The target is a sigma-70 family RNA polymerase sigma factor from an unclassified Bradyrhizobium, possibly just one domain of it.

Target sequence: MSLNPNDDRKKFATVVAPYLADAHAFARWLTHNRADAEDVVQEACIRAFRALPRFSGPNARAWLLTIVRNTAFTLLRKKRPRLWSALTN

Starting binder sequence: SIRALFEEVAEEAIAALRRKGRDPENFQEQIAILRGEPDPDDPDAPPSPEDYEIGLAILRRQLRRLQ

In silico complex, binder last:
Amino acid sequence: MSLNPNDDRKKFATVVAPYLADAHAFARWLTHNRADAEDVVQEACIRAFRALPRFSGPNARAWLLTIVRNTAFTLLRKKRPRLWSALTN
Amino acid sequence: SIRALFEEVAEEAIAALRRKGRDPENFQEQIAILRGEPDPDDPDAPPSPEDYEIGLAILRRQLRRLQ
């Protein structure tokens, strides 16, 4: 965690905020469930904020979407029986 | 391997999109993110091989809907 909270907020606004719509769309694509997608994005934002001091670029969109993917996979693992159902649909 | 199956299904889905006259660029970006290599500085490291099955399931669902 950065010791300069104003710098963290500026970096969040530059790196993360422009891609939040993409994050929502990607989470919807991954989970096929609107409520789950909102939970994924909320948690992904928390994780992104914590990881932000280590972000060095260049692709902020891909970086954020990787965090969304990892967050979604954690949620989907908890729903393991539905994973097998998703393989058939 | 699971990675080989992933790539096969991804290629098939891209081909299906092209047959429908749709631009696959956004789908290719999503596949690249699903495939993602570990970032050594990322505390949420990419999923294990078992978690890679989740990505494959997502791709297979998309392929079925495109066919």

All structures and binding effects described here were predicted by computation, not measured in a laboratory.

## Step 1: I54L

Ile54, in the binder's third helix, lay against the target's Phe73 and Leu76. Grafting I54L onto the starting design improved its predicted grip, and this variant became the template, the design on which further edits were made.

Leu54 kept Phe73 and traded Leu76 for Trp84, while the binder's Ile58 also reached Phe73. Leucine branches farther from the backbone than isoleucine, which probably suited both the helix and the space between these aromatic rings.

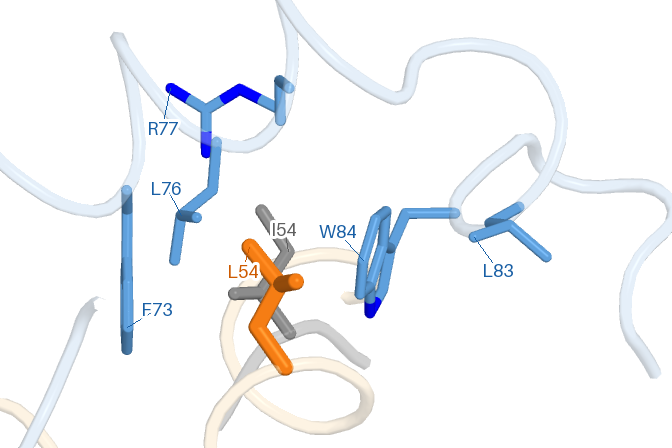
I54L near the target's Phe73, Leu76 and Trp84, with the old side chain gray, the new one orange and target residues blue. Here and below, any dashes link polar atoms that lie close in one sampled model; the text counts only contacts that most of the models share.

## Step 2: I58A

Ile58, a turn along the same helix, touched the target's Trp29, Leu30 and Phe73. With I58A, binding was predicted to be comparable, and the template stayed as it was.

Ala58 lost Phe73 but kept the other contacts, and its backbone hydrogen-bonded to Trp29. Small rearrangements elsewhere, including a hydrogen bond from the binder's Glu29 to the target's Asn59, may have offset the lost bulk.

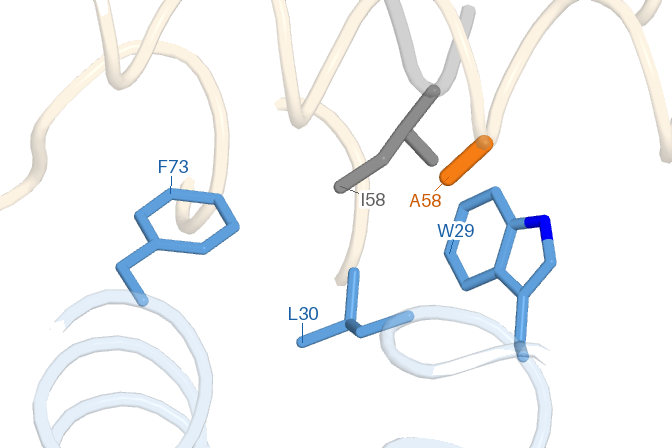
I58A beside the target's Trp29, Leu30 and Phe73.

## Step 3: I33F

Ile33, in the binder's second helix, nestled against the target's Phe26, Leu65 and Arg69, with a backbone hydrogen bond to Arg69. As a variant of the template, I33F was a weaker predicted binder and was dropped.

Phe33 kept that bond and reached Ala62, but no longer packed against Arg69. The binder's Asn26 also lost its hydrogen bond to the target's Arg61. A flat, rigid ring may fit this hydrophobic site less well than a compact, branched chain.

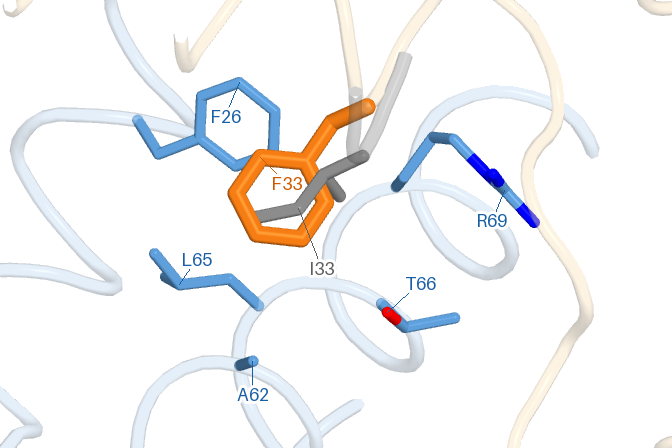
I33F among the target's Phe26, Ala62, Leu65 and Arg69.

## Step 4: E29P+Q30Y+E50T+L54Y

In the second helix, Glu29 formed a salt bridge with the target's Arg61, and Gln30 rested on Phe26 and Trp29. In the third, Glu50 grazed Arg77 and Trp84, while Leu54 met Phe73 and Trp84. Grafting E29P+Q30Y+E50T+L54Y onto the template greatly loosened its predicted grip, so the set was discarded.

No reliable binding arrangement emerged. Proline removes the salt bridge and can distort a helix, and the tyrosines could crowd the interface, but the individual effects cannot be separated.

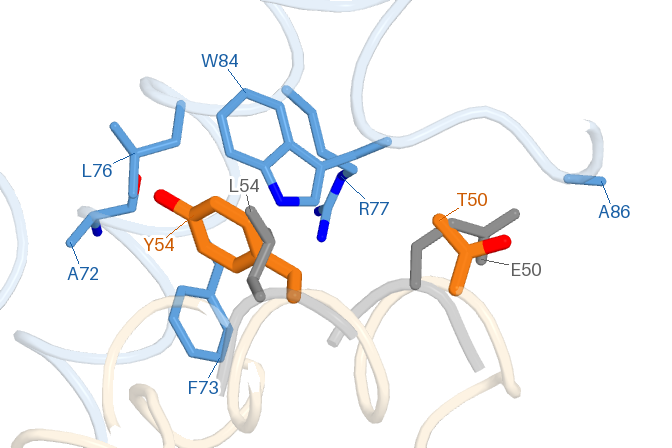
L54Y and E50T laid onto the template's pose, near the target's Phe73, Arg77 and Trp84.

## Step 5: D39L

Asp39, in the loop between the binder's second and third helices, had no consistent contact with the target. With D39L, binding was expected to be far poorer, and the edit was left behind.

The model could not place this variant with confidence, and the contacts do not explain why. Aspartate often shapes loops by hydrogen-bonding to nearby backbone, which a leucine side chain cannot do.

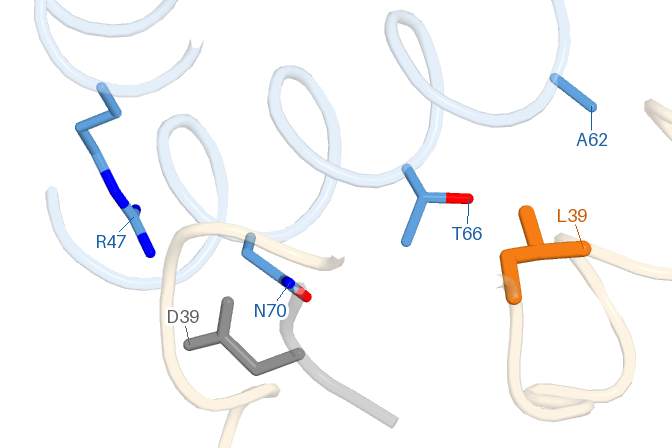
D39L laid onto the template's pose, with the target's Ala62, Thr66 and Asn70.

## Step 6: L34P+E50Q+D51V+L54N

The binder's Leu34 touched the target's Trp29 and Phe73, and Asp51 lay on Phe73 while forming a salt bridge with Arg77. Glu50 skimmed Arg77 and Trp84, and Leu54 sat against Phe73 and Trp84. The variant L34P+E50Q+D51V+L54N was a much weaker binder in the prediction and was not kept.

Its position on the target was uncertain. Losing both leucines and the salt bridge, while putting proline into a helix, plausibly dismantled the packing around Phe73, though no single edit can be blamed.

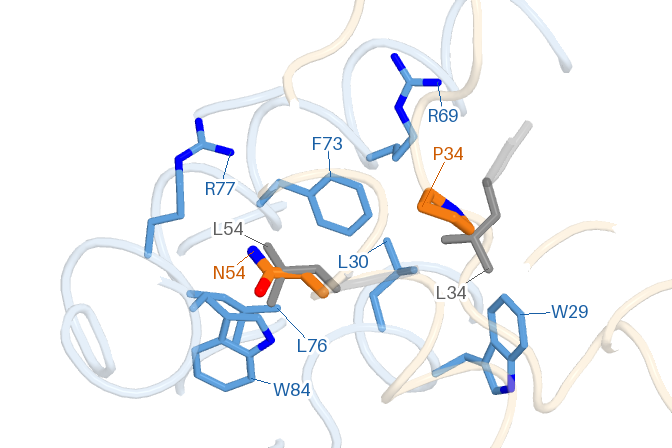
L34P and L54N laid onto the template's pose, near the target's Trp29, Phe73 and Trp84.

## Step 7: F27V+E29V+E37R+P38G

The binder's Phe27 leaned on the target's Trp29, and Glu29 paired with the target's Arg61. In the loop, Glu37 brushed Thr66 and Arg69, while Pro38 made no lasting contact. Adding F27V+E29V+E37R+P38G sharply weakened the modelled grip, and the template was retained.

No dependable pose was found. Possible causes include the lost aromatic contact and salt bridge, a positive charge near the target's Arg69, and a floppier loop.

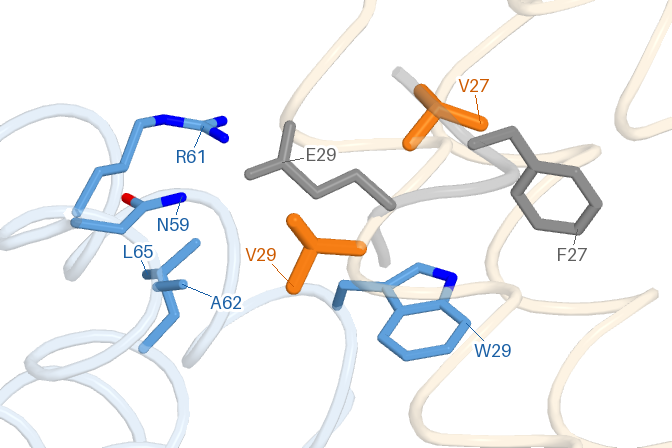
E29V and F27V with the target's Trp29 and Arg61.

## Step 8: D51E+I58V+R61K+R65H

These positions all lie in the third helix. Asp51 engaged the target's Phe73 and Arg77, and Ile58 touched Trp29, Leu30 and Phe73. The binder's Arg61 hydrogen-bonded to the backbone of Trp29 and rested on His32, while Arg65 grazed Trp29. With D51E+I58V+R61K+R65H, binding was predicted to be much poorer, so none was adopted.

Glu51 switched its salt bridge to Arg69, Val58 lost Phe73, Lys61 lost the backbone bond, and His65 made no regular contact. Since even alanine was tolerated at position 58, the altered polar contacts are the likelier cause. Conservative edits can still change a side chain's reach and bonding geometry.

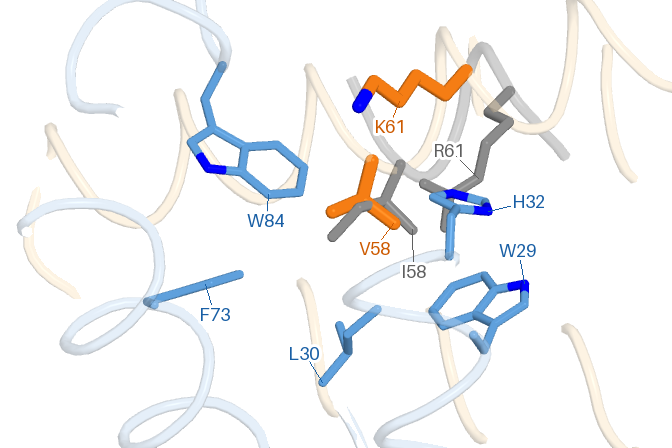
I58V and R61K beside the target's Trp29, Leu30, His32 and Phe73.

## Step 9: I33Y+R35K+E50K+E53P

The binder's Ile33 sat among the target's Phe26, Leu65 and Arg69, and Arg35 just reached Arg69. Glu50 lightly touched Arg77 and Trp84, and Glu53 lay against Trp84. As a variant of the template, I33Y+R35K+E50K+E53P was a far weaker predicted binder and was set aside.

It could not be positioned reliably. Tyr33 may share the poor fit inferred for phenylalanine, but a helical proline or a lysine near the target's Arg77 could matter as much.

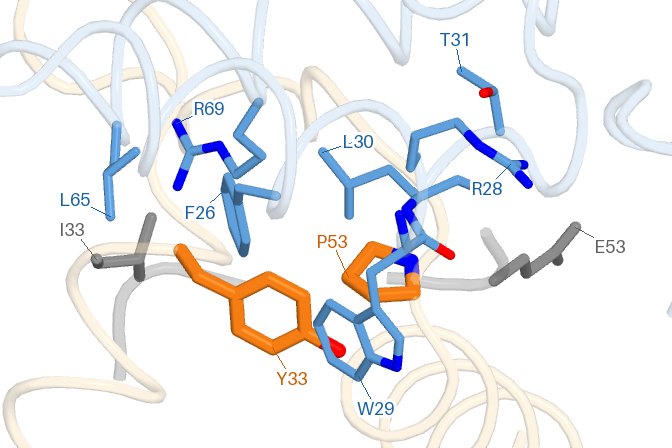
I33Y and E53P laid onto the template's pose, with the target's Phe26, Trp29, Leu65 and Arg69.

## Step 10: D39N

This step returned to the binder's loop residue Asp39, which had no regular partner on the target. Grafting D39N onto the template loosened its computed grip, and aspartate stayed.

Asn39 skimmed the target's Ala62, Trp63 and Thr66, while the binder's Asn26 and Gln62 lost hydrogen bonds. Both replacements tried here removed a negative charge, suggesting that the carboxylate matters. Asparagine's similar shape may explain why it cost less than leucine.

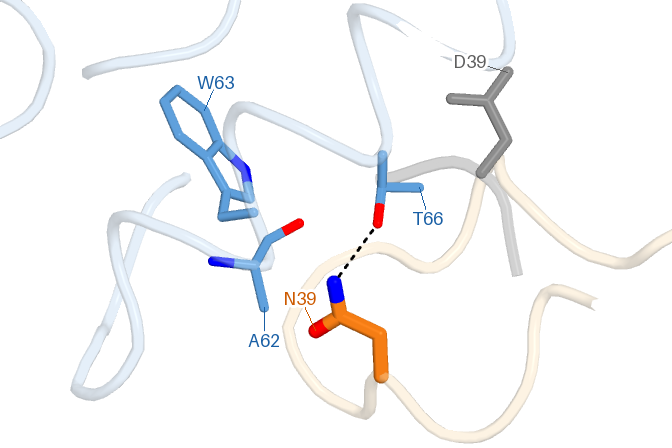
D39N near the target's Ala62, Trp63 and Thr66, with the template laid onto the new pose.

## Step 11: R65E

Arg65, near the binder's C-terminus, made only glancing contact with the target's Trp29. With R65E, binding was predicted to be better, and the edit joined I54L in the template.

Glu65 only brushed the target's His32, so direct contact explains little. The charge reversal may suit this arginine-rich target, or steady the helix through attraction to the binder's own Arg61.

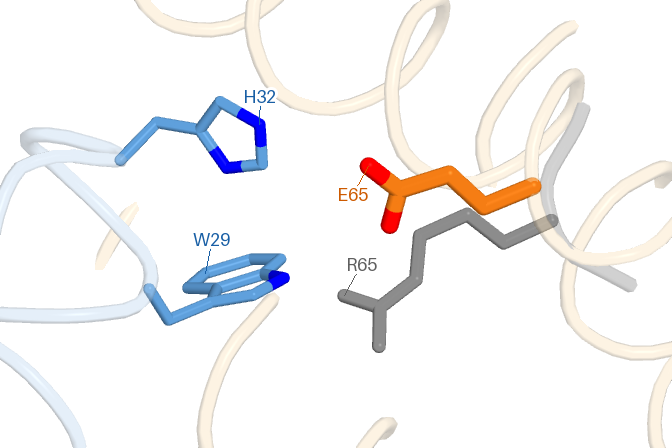
R65E beside the target's Trp29 and His32.

## Step 12: D51Q

The binder's Asp51 lay on the target's Phe73 and formed a salt bridge with Arg77. The D51Q variant was modelled as a weaker binder than the template and was not carried forward.

Gln51 kept Phe73 but, being neutral, lost the salt bridge, and packing thinned around the binder's Ile33 and Leu54. Together with step 8, this suggests that pairing with Arg77 helps seat the third helix.

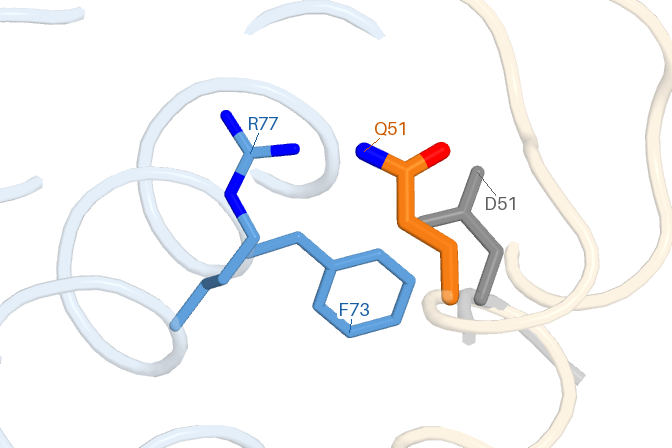
D51Q with the target's Phe73 and Arg77.

## Step 13: F6M

Phe6, in the binder's first helix, lay away from the target. Introducing F6M loosened the template's predicted grip, so phenylalanine remained.

Met6 made no stable contact either, leaving no explanation at the interface. The ring may help pack the binder's own core and hold the binding helices in place.

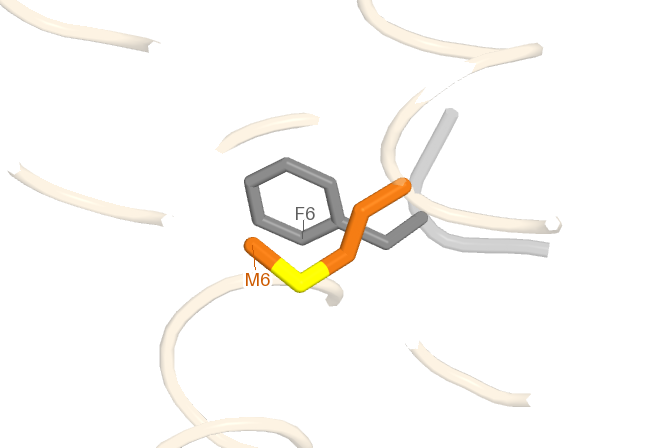
F6M, with no target residue close enough to be drawn.

## Step 14: P47L

Pro47, in the loop just before the third helix, had no persistent contact with the target. With P47L, binding was expected to be comparable, and the template was left unchanged.

Leu47 packed against the target's Arg69. That gain may have been balanced by the loss of proline's rigidity.

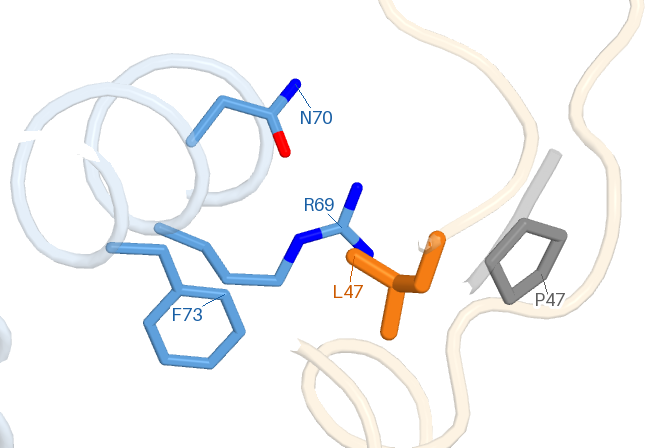
P47L near the target's Arg69, Asn70 and Phe73.

## Step 15: R61I

The binder's Arg61 hydrogen-bonded to the backbone of the target's Trp29 and lay against His32. As a variant of the template, R61I was a much weaker predicted binder and was discarded.

Ile61 kept His32 and reached Leu83 and Leu87, but lost the hydrogen bond, as lysine had in step 8. Extra hydrophobic contact apparently could not replace arginine's hold on the backbone.

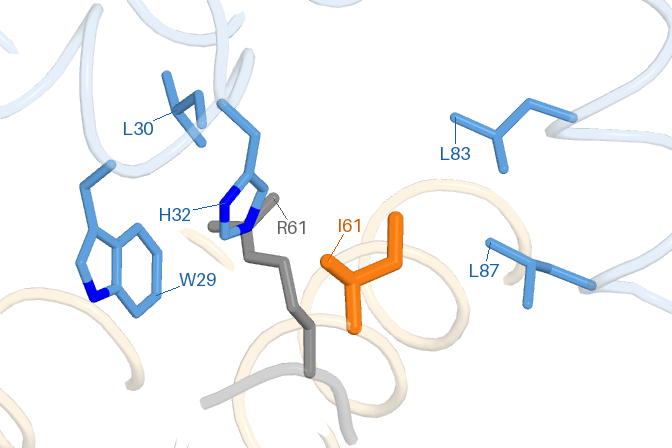
R61I among the target's Trp29, His32, Leu83 and Leu87.

## Step 16: L5R+Q30H+P47L+R60E

The binder's Gln30 rested on the target's Phe26 and Trp29, whereas Leu5, Pro47 and Arg60 had no consistent target contacts. Grafting L5R+Q30H+P47L+R60E onto the template improved its predicted grip, and the whole set was kept.

The pose shifted. His30 retained both aromatic partners, Leu47 touched Arg69 and Phe73, and Arg5 and Glu60 stayed clear of the target. The binder's Arg61 and Gln62 gained hydrogen bonds to the backbone of Leu30 and Trp29, respectively. P47L alone had made little difference, so the benefit probably involved the other edits or their combination.

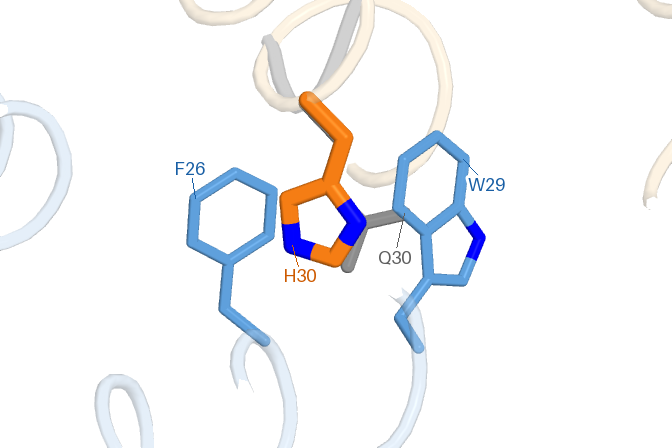
Q30H against the target's Phe26 and Trp29.

## What the predictions favor

The best design carried L5R+Q30H+P47L+I54L+R60E+R65E. Its interface was modelled with confidence, and it was predicted to bind far better than the starting design.

Final binder sequence: SIRARFEEVAEEAIAALRRKGRDPENFQEHIAILRGEPDPDDPDAPLSPEDYELGLAILERQLRELQ

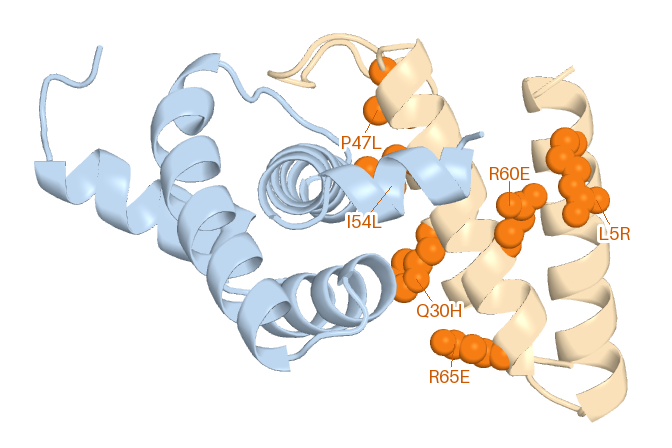
The final complex, with the target pale blue, the binder pale orange and side chains that differ from the start as orange spheres.

The predictions favor a binder whose second and third helices cover the target's aromatic residues Phe26, Trp29, Phe73 and Trp84. Aliphatic side chains suited this surface, with isoleucine preferred to phenylalanine at binder position 33 and leucine to isoleucine at 54. The binder's Phe27, His30, Leu34 and Ile58 completed the packing, although position 58 tolerated alanine.

Around that patch, the predictions favor specific polar partners: aspartate at binder position 51 for the target's Arg77, arginine at 61 for the backbone of Trp29 and Leu30, and glutamate at 65, which ended up hydrogen-bonded to His32. The binder's Glu29 also paired with the target's Arg61, though it was never changed alone.

The edits to avoid are those that neutralize the binder's Asp51 or replace its Arg61, and probably those that put proline within a binding helix, although these were tried only in groups. The binder's Phe6 and Asp39 are also best kept, since predicted binding depended on them even without steady contact with the target.